A phenylalanine on a helix, with acidic side chains close by, is the landmark of this site on an ANTAR domain-containing protein from an unclassified Mycobacterium. The binder is a nanobody, and both chains are numbered sequentially, without an antibody numbering scheme. All structures and binding effects described here are model predictions, not experimental findings.

Target: MDGDARMLDRAEGVLIALRRCTIEAAFGEIVAASKRHRIPTLRIASALVALVQGAPPDDDATAAARYEWGTLLESLPVSSERVTPS

Starting nanobody: QVQLVESGGGLVQAGGSLRLSCAASGRTFSIVIMGWFRQAPGKERESVAAIRWSTGITHYADSVKGRFTISRDNSKNTVYLQMNSLKPEDTAVYYCAAETSDSTGLGDGYDYWGQGTQVTVSS

Co-folded model of the target and the binder:
């Protein structure tokens, strides 16, 4: 129950911030994405969180998260602190 | 391993109510989400409602909002679907489903399914 349930909490928090929606709406959006792509809810939630951080794995859950939320995430400001300094 | 058993289905007149139950057993500590689905003859199975196991946060299909309520009894590892103001179009086999932390992934992203319970709403 531990680590996996926390990932769903994190994904819900991301969507609340980005959409200014209720936690129920955020949960429903993640569940709907899971059903559309036939990917477990926890995997798609983890993919959303990884995508937001900029280091997602190359898998089906990441592709689904990009489909669902890629455009939404592109509109966000980017921190001046980057993980790949030159 | 998780086993799910639905009960509470039956025949009811339009405008009536039914309460479905889904008892979970086995590795219930691993359950993350429980949901209700339904499938009418000749139609695809559709999501009805979902509840987060640990928090109680819920979500409903638009077609049932305001009429159906999903709930959980933590002490009995059971989820319920209270169905009010029933309509003939609610006629379907209703399935309980669970997604777990050890997901092995089957149908619609849920790992475990009950055998279903028939709900028939007569006009």
């Amino acid at each position: 129950m531990d680590g996996d349930a926390r990932m769903l909490d994190r994904a819900e928090g991301v969507l609340i911030a980005l959409r200014r929606c209720t936690i129920e709406a955020a949960f429903g959006e993640i569940v709907a994405a899971s059903k559309r792509h036939r990917i477990p809810t926890l995997r798609i939630a983890s993919a959303l969180v990884a995508l937001v951080q900029g280091a997602p794995p190359d898998d089906d859950a990441t592709a689904a998260a990009r489909y669902e939320w890629g455009t939404l995430l592109e509109s966000l400001p980017v921190s001046s602190e980057r993980v790949t300094p030159s | 391993q998780v086993q799910l058993v639905e009960s509470g289905g039956g025949l009811v007149q339009a405008g009536g109510s039914l309460r479905l139950s889904c008892a979970a057993s086995g590795r219930t500590f691993s359950i993350v989400i429980m949901g209700w689905f339904r499938q009418a003859p000749g139609k695809e199975r559709e999501s009805v409602a979902a509840i987060r196991w640990s928090t109680g946060i819920t979500h409903y299909a638009d077609s049932v909002k305001g009429r159906f309520t999903i709930s959980r009894d933590n002490s009995k590892n059971t989820v319920y679907l209270q169905m009010n103001s029933l309509k003939p179009e609610d006629t379907a086999v209703y399935y309980c489903a669970a997604e777990t932390s050890d997901s092995t992934g089957l149908g619609d992203g849920y790992d475990y399914w009950g055998q279903g319970t028939q709900v028939t709403v007569s006009s």

At the outset, the nanobody's Ile33, Ala50, Arg52, Ile57 and His59 surround the target's Phe27. Arg52 also pairs with target Asp9 and Glu12, while Glu99 in CDR3 hydrogen bonds to target Thr41 and Leu42. Each trial changes the incumbent, the best design so far.

## Trial 1: positions 52 and 101

Arg52Lys in CDR2 and Ser101Pro in CDR3 are together predicted to be neutral. Lysine keeps the salt bridges to target Asp9 and Glu12 and the packing on Leu8 and Phe27, giving up arginine's hydrogen bond to the Ala5 backbone. Proline trades contact with target Asp4 for Leu42. Either positive side chain seems to suit this acidic patch, and the starting design remains the incumbent.

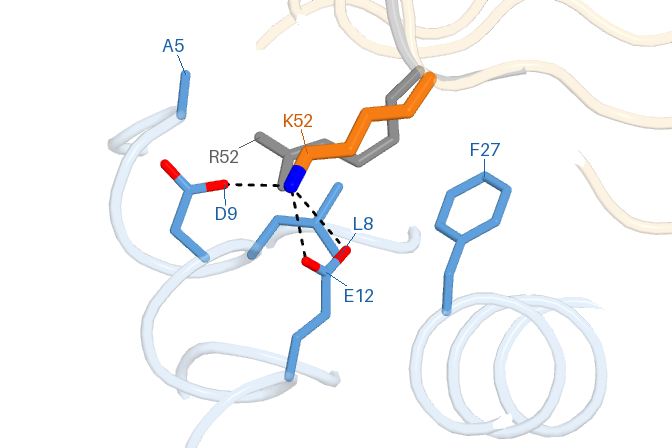
Arg52Lys beside target Asp9, Glu12 and Phe27, with the old side chain gray, the new one orange and target residues blue. Each close-up shows one of several predicted models, with close polar atoms joined by dashes; the text goes by what most predictions agree on, which may be fewer bonds.

## Trial 2: positions 29, 31, 57 and 109

Phe29Thr, Ile31Phe, Ile57Phe and Gly109Lys give a poorer predicted binder and are dropped. The new ring at 57 covers the same target residues as isoleucine did, Ile23, Glu24 and Phe27, and the other new side chains find no stable partner. The nanobody shifts, gaining some contacts but pulling its Ala50 and His59 off target Phe27. No single cause stands out.

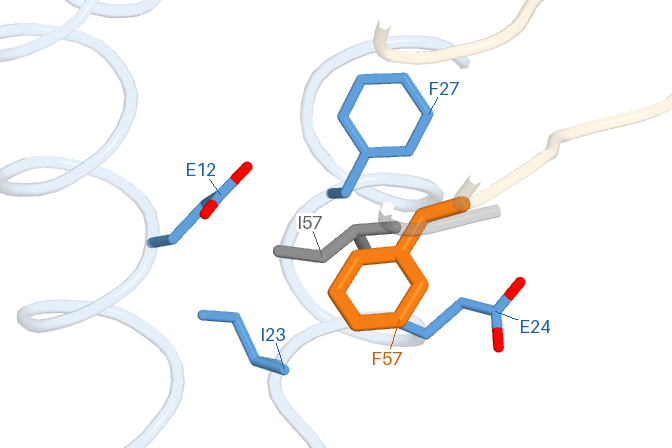
Ile57Phe with target Ile23, Glu24 and Phe27.

## Trial 3: positions 51, 59, 99 and 109

The combination of Ile51Trp, His59Tyr, Glu99Ser and Gly109Leu is expected to hurt, so the incumbent stays. Trp51 and Tyr59 reach nothing new, though Leu109 now rests against target Lys35 and Arg38. The likeliest cost is at 99: serine is short and uncharged, and loses glutamate's hydrogen bonds to target Thr41 and the backbone of Thr41 and Leu42.

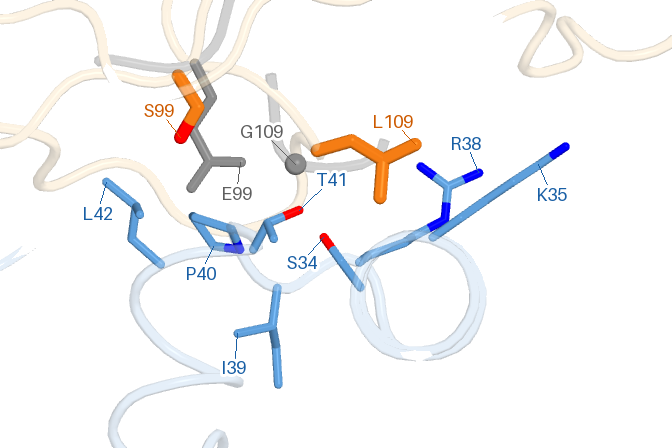
Gly109Leu and Glu99Ser with target Lys35, Arg38, Thr41 and Leu42.

## Trial 4: positions 52, 57, 105 and 108

With Arg52Lys, Ile57His, Gly105Asn and Asp108Tyr, the nanobody is expected to be a stronger binder, and it becomes the incumbent. Lys52 holds the salt bridges, His57 takes over isoleucine's packing, and Asn105 and Tyr108 only graze the target.

The gain may come from a shift in pose. Binder Thr58 now hydrogen bonds to target Glu24, including through backbone, and framework Glu44 pairs with target Arg38, while binder Ala50 and His59 ease off Phe27. None of the changes can take the credit alone.

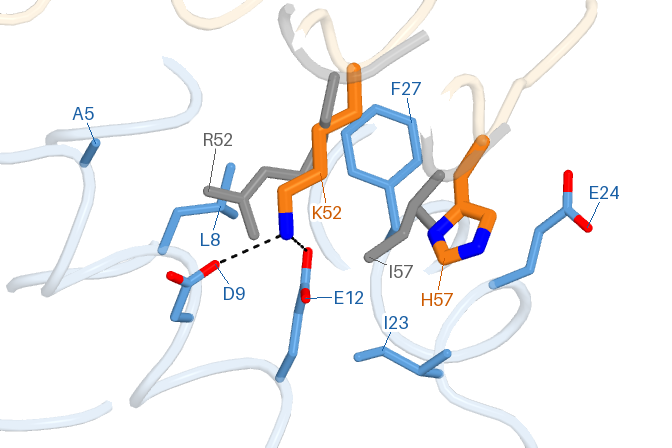
Arg52Lys and Ile57His with target Asp9, Glu12, Ile23, Glu24 and Phe27.

## Trial 5: positions 52, 99, 101 and 108

Lys52Arg, Glu99Lys, Ser101Asp and Tyr108Phe are predicted to be strongly deleterious and are discarded. The variant cannot be placed reliably on the target, so its contacts are unknown. Arginine at 52 was accommodated earlier, which makes the charge reversal at 99 more suspect: lysine cannot accept hydrogen bonds from the target's backbone amides as a carboxylate can.

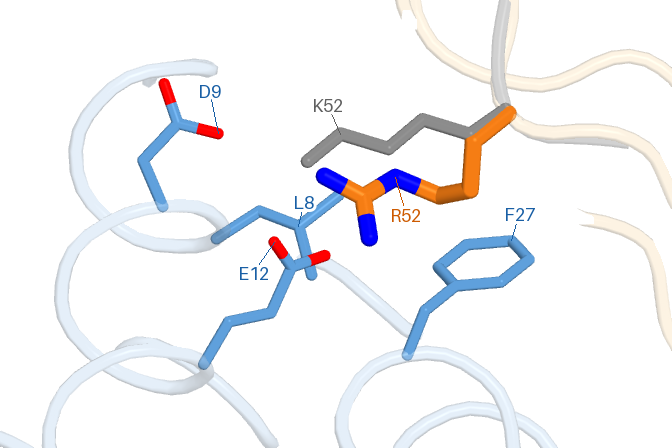
Lys52Arg, laid onto the incumbent's pose, with target Leu8, Asp9, Glu12 and Phe27.

## Trial 6: positions 57 and 99

Pairing His57Ile with Glu99Asp makes a much poorer predicted binder, and neither is kept. Aspartate, a methylene shorter, still bonds to target Thr41 but loses the Leu42 backbone and the packing on Pro40 and Thr41. Isoleucine covers the same patch as histidine, yet the backbone bond between binder Thr58 and target Glu24 goes, as does binder Glu44's salt bridge to Arg38. Either change could be disturbing the fit.

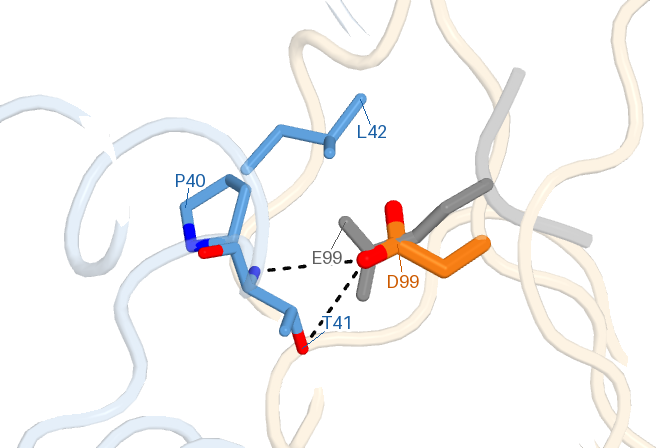
Glu99Asp with target Pro40, Thr41 and Leu42.

## Trial 7: positions 58 and 59

Thr58Asp and His59Asn, neighbors in CDR2, are expected to hurt badly. Aspartate loses threonine's hydrogen bonds to target Glu24, plausibly because the acids repel. The smaller Asn59 touches target Phe27 and Gly28 but leaves Val31 and Ala32, which histidine covered, and binder His57 slips off Phe27. The incumbent stands.

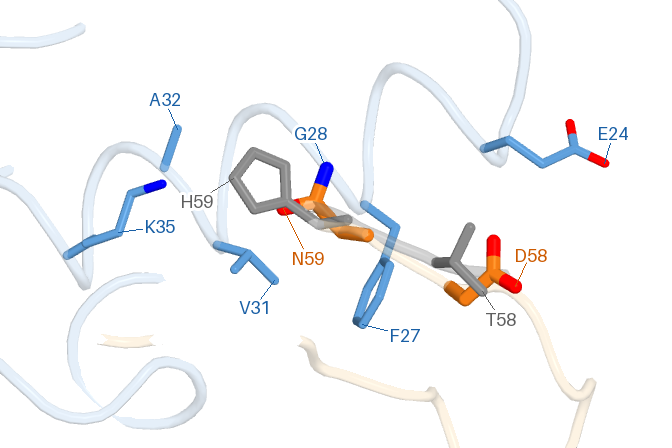
Thr58Asp and His59Asn with target Glu24, Phe27, Gly28, Val31 and Ala32.

## Trial 8: positions 99 and 105

A variant carrying Glu99Asp and Asn105Ser is expected to be a far weaker binder and is set aside. Asp99 retains only its bond to the target's Thr41 backbone, and binder His57 again leaves Phe27. Position 105 is marginal with either side chain. Since histidine remains at 57 this time, the result strengthens the inference that 99 needs glutamate's reach as well as its charge.

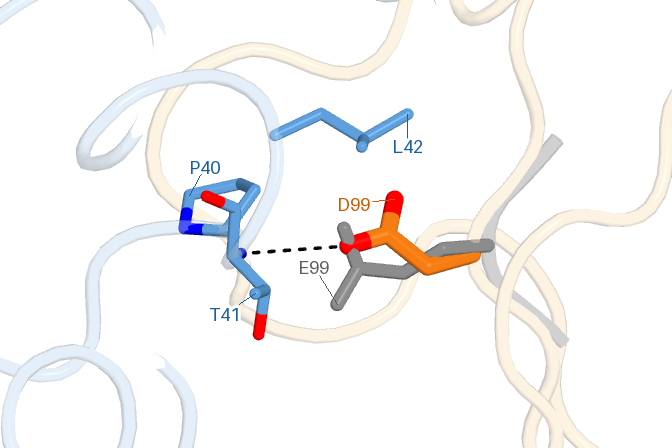
Glu99Asp beside target Pro40, Thr41 and Leu42.

## Trial 9: positions 32, 99, 100 and 108

The predicted effect of Val32Trp, Glu99Val, Thr100Val and Tyr108Gln is severely deleterious, leaving the incumbent in place. No dependable binding arrangement emerges, so explanations are tentative. Valine at 99 has no side-chain group for hydrogen bonding to target Thr41, and tryptophan may crowd the spot where CDR1's Val32 met target Ala5 and Leu42.

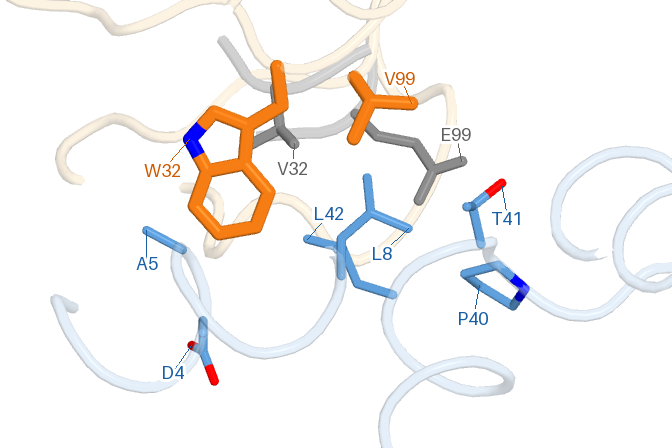
Val32Trp and Glu99Val with target Ala5, Leu8, Thr41 and Leu42.

## Trial 10: positions 50 and 58

Ala50Val with Thr58Leu yields a poorer predicted binder, and both are dropped. Valine does pack against target Phe27 and Val31, which alanine only brushed. Leucine, however, has no hydroxyl, and the hydrogen bonds to target Glu24 disappear. That loss probably outweighs the extra hydrophobic contact.

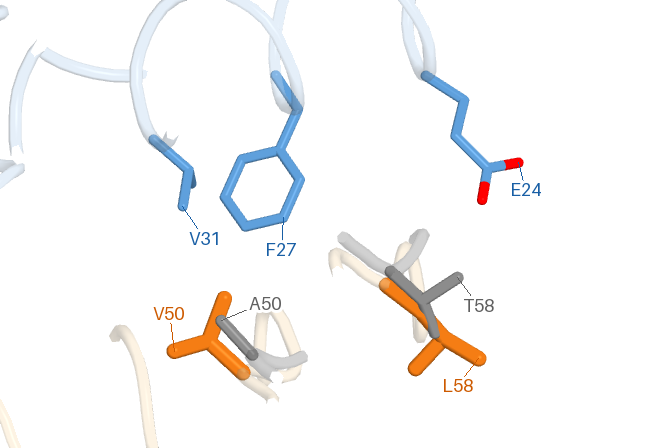
Ala50Val and Thr58Leu with target Glu24, Phe27 and Val31.

## Trial 11: positions 50 and 105

Ala50Gly and Asn105Lys are expected to hurt considerably and are not adopted. Glycine gives up a light touch on target Val31, and lysine finds no lasting contact where asparagine lay near target Arg43, perhaps through charge repulsion. These small losses hardly explain the drop. More telling may be that binder Thr58 releases Glu24 and His59 replaces His57 on Phe27, suggesting that CDR2 has moved.

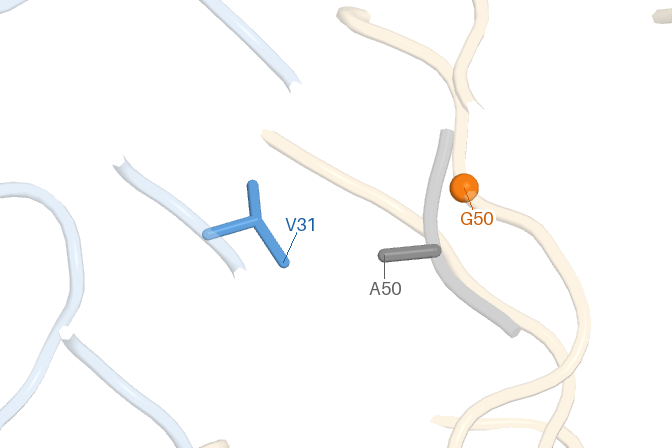
Ala50Gly with target Val31.

## Trial 12: positions 57, 99, 105 and 108

Together, His57Ile, Glu99Asp, Asn105Asp and Tyr108Glu make a much poorer predicted binder, so the incumbent holds. The pattern repeats trial 6: Asp99 misses the target's Leu42 backbone, and the backbone bond to Glu24 and the salt bridge to Arg38 are lost. The new acids in CDR3 merely skim target Pro40 and Arg38, forming no compensating salt bridge.

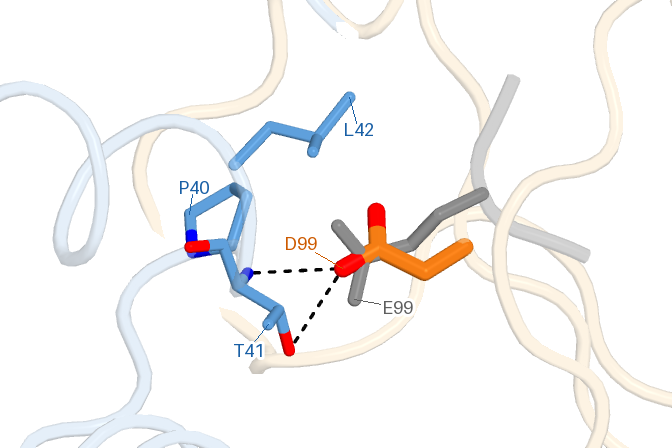
Glu99Asp next to target Pro40, Thr41 and Leu42.

## Trial 13: positions 32 and 110

Val32Leu and Tyr110Val are predicted to be beneficial, and both enter the incumbent. Leucine keeps contact with target Leu42 but leaves Ala5, while Val110 lightly touches Lys35 where tyrosine had no stable partner.

The larger differences lie elsewhere. Binder Glu99 trades its packing on Pro40 and Thr41 for a salt bridge to target Lys35, framework Phe37 packs on that lysine, and binder Gly109 makes a backbone-to-backbone hydrogen bond with Arg38. Removing the bulky tyrosine may let CDR3 settle, though the changes are not tested separately.

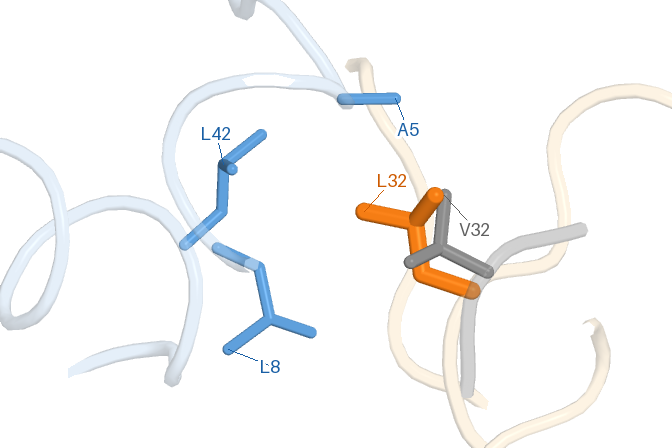
Val32Leu with target Ala5, Leu8 and Leu42.

## Trial 14: positions 101 and 105

After Ser101Gly and Asn105Thr, the design is expected to be a weaker binder, and neither change is retained. In the incumbent, Ser101 bonds backbone to backbone with target Gly3, and Asn105 packs on Pro40. Both contacts fade, along with binder Gly109's bond to Arg38. Glycine has the same backbone bonding groups as serine, so its greater flexibility may be loosening the loop.

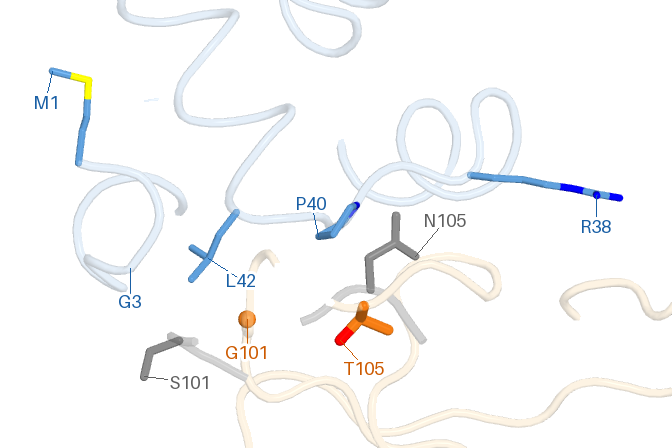
Ser101Gly and Asn105Thr with target Gly3, Arg38, Pro40 and Leu42.

## Trial 15: positions 27 and 101

Arg27Ser in CDR1 and Ser101Pro are expected to help, and this variant takes over as incumbent. Binder position 27 has no consistent target contact either way. Proline keeps the backbone bond to target Gly3 and adds packing there, while binder Ser103 meets Pro40 and Arg43 and Asn105 bonds to the Arg38 backbone.

Proline may stiffen CDR3 in a useful shape. It was part of a neutral pair in trial 1, so any benefit could depend on the intervening changes, or owe something to Ser27.

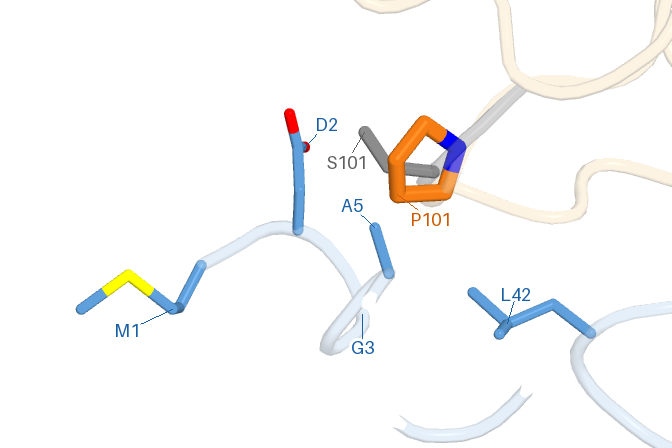
Ser101Pro with target Asp2, Gly3, Ala5 and Leu42.

## Trial 16: positions 32 and 108

Leu32Tyr plus Tyr108Glu gives a poorer predicted binder, and the incumbent is unchanged. Tyr32 adds packing on target Leu8 and a hydrogen bond to the Leu42 backbone. Glu108, though, loses the aromatic ring's packing on target Arg38 without forming a salt bridge, and binder Gly109's backbone bond goes too. Arg38 seems better served by a ring at 108 than by an opposite charge.

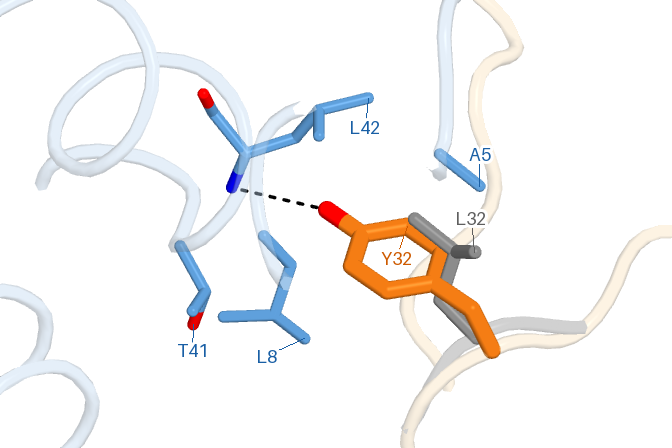
Leu32Tyr with target Leu8, Thr41 and Leu42.

## What the target wants

The best design is that of trial 15, a far better predicted binder than the start, with a confidently modelled interface. It carries Arg27Ser, Val32Leu, Arg52Lys, Ile57His, Ser101Pro, Gly105Asn, Asp108Tyr and Tyr110Val.

Final nanobody: QVQLVESGGGLVQAGGSLRLSCAASGSTFSILIMGWFRQAPGKERESVAAIKWSTGHTHYADSVKGRFTISRDNSKNTVYLQMNSLKPEDTAVYYCAAETPDSTNLGYGVDYWGQGTQVTVSS

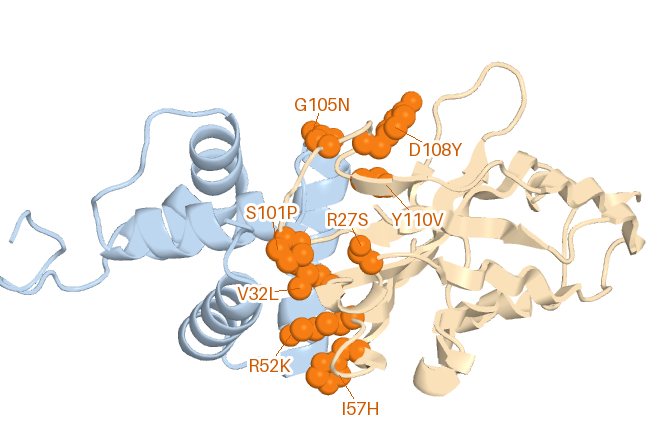
The final complex, with the target pale blue, the nanobody pale orange and side chains that differ from the start as orange spheres.

The predictions favor a binder that surrounds target Phe27, here with Ile33, Lys52 and His57, and places a positive side chain at 52 against target Asp9 and Glu12. Further along CDR2, they favor threonine at 58 for hydrogen bonding to target Glu24, with His59 lying on Gly28 and Val31.

In CDR3, the clearest preference is glutamate at 99, which reaches target Thr41 and Lys35. Every variant replacing it is predicted to be worse, although each carries other changes. The favored loop also has proline at 101 against target Gly3, asparagine at 105 and tyrosine at 108 along Pro40 and Arg38, and valine at 110. Leucine at 32 covers target Leu42, and the framework contributes Phe37 and Ser47 on Lys35 and Glu44 opposite Arg38.

The predictions argue against shortening, neutralizing or reversing the acid at 99, putting an acid or a hydrophobe at 58, and loosening 101 with glycine. Added packing or a nearby opposite charge appears to be a poor trade when it comes with the loss of hydrogen bonds to target Glu24, Arg38 or Thr41.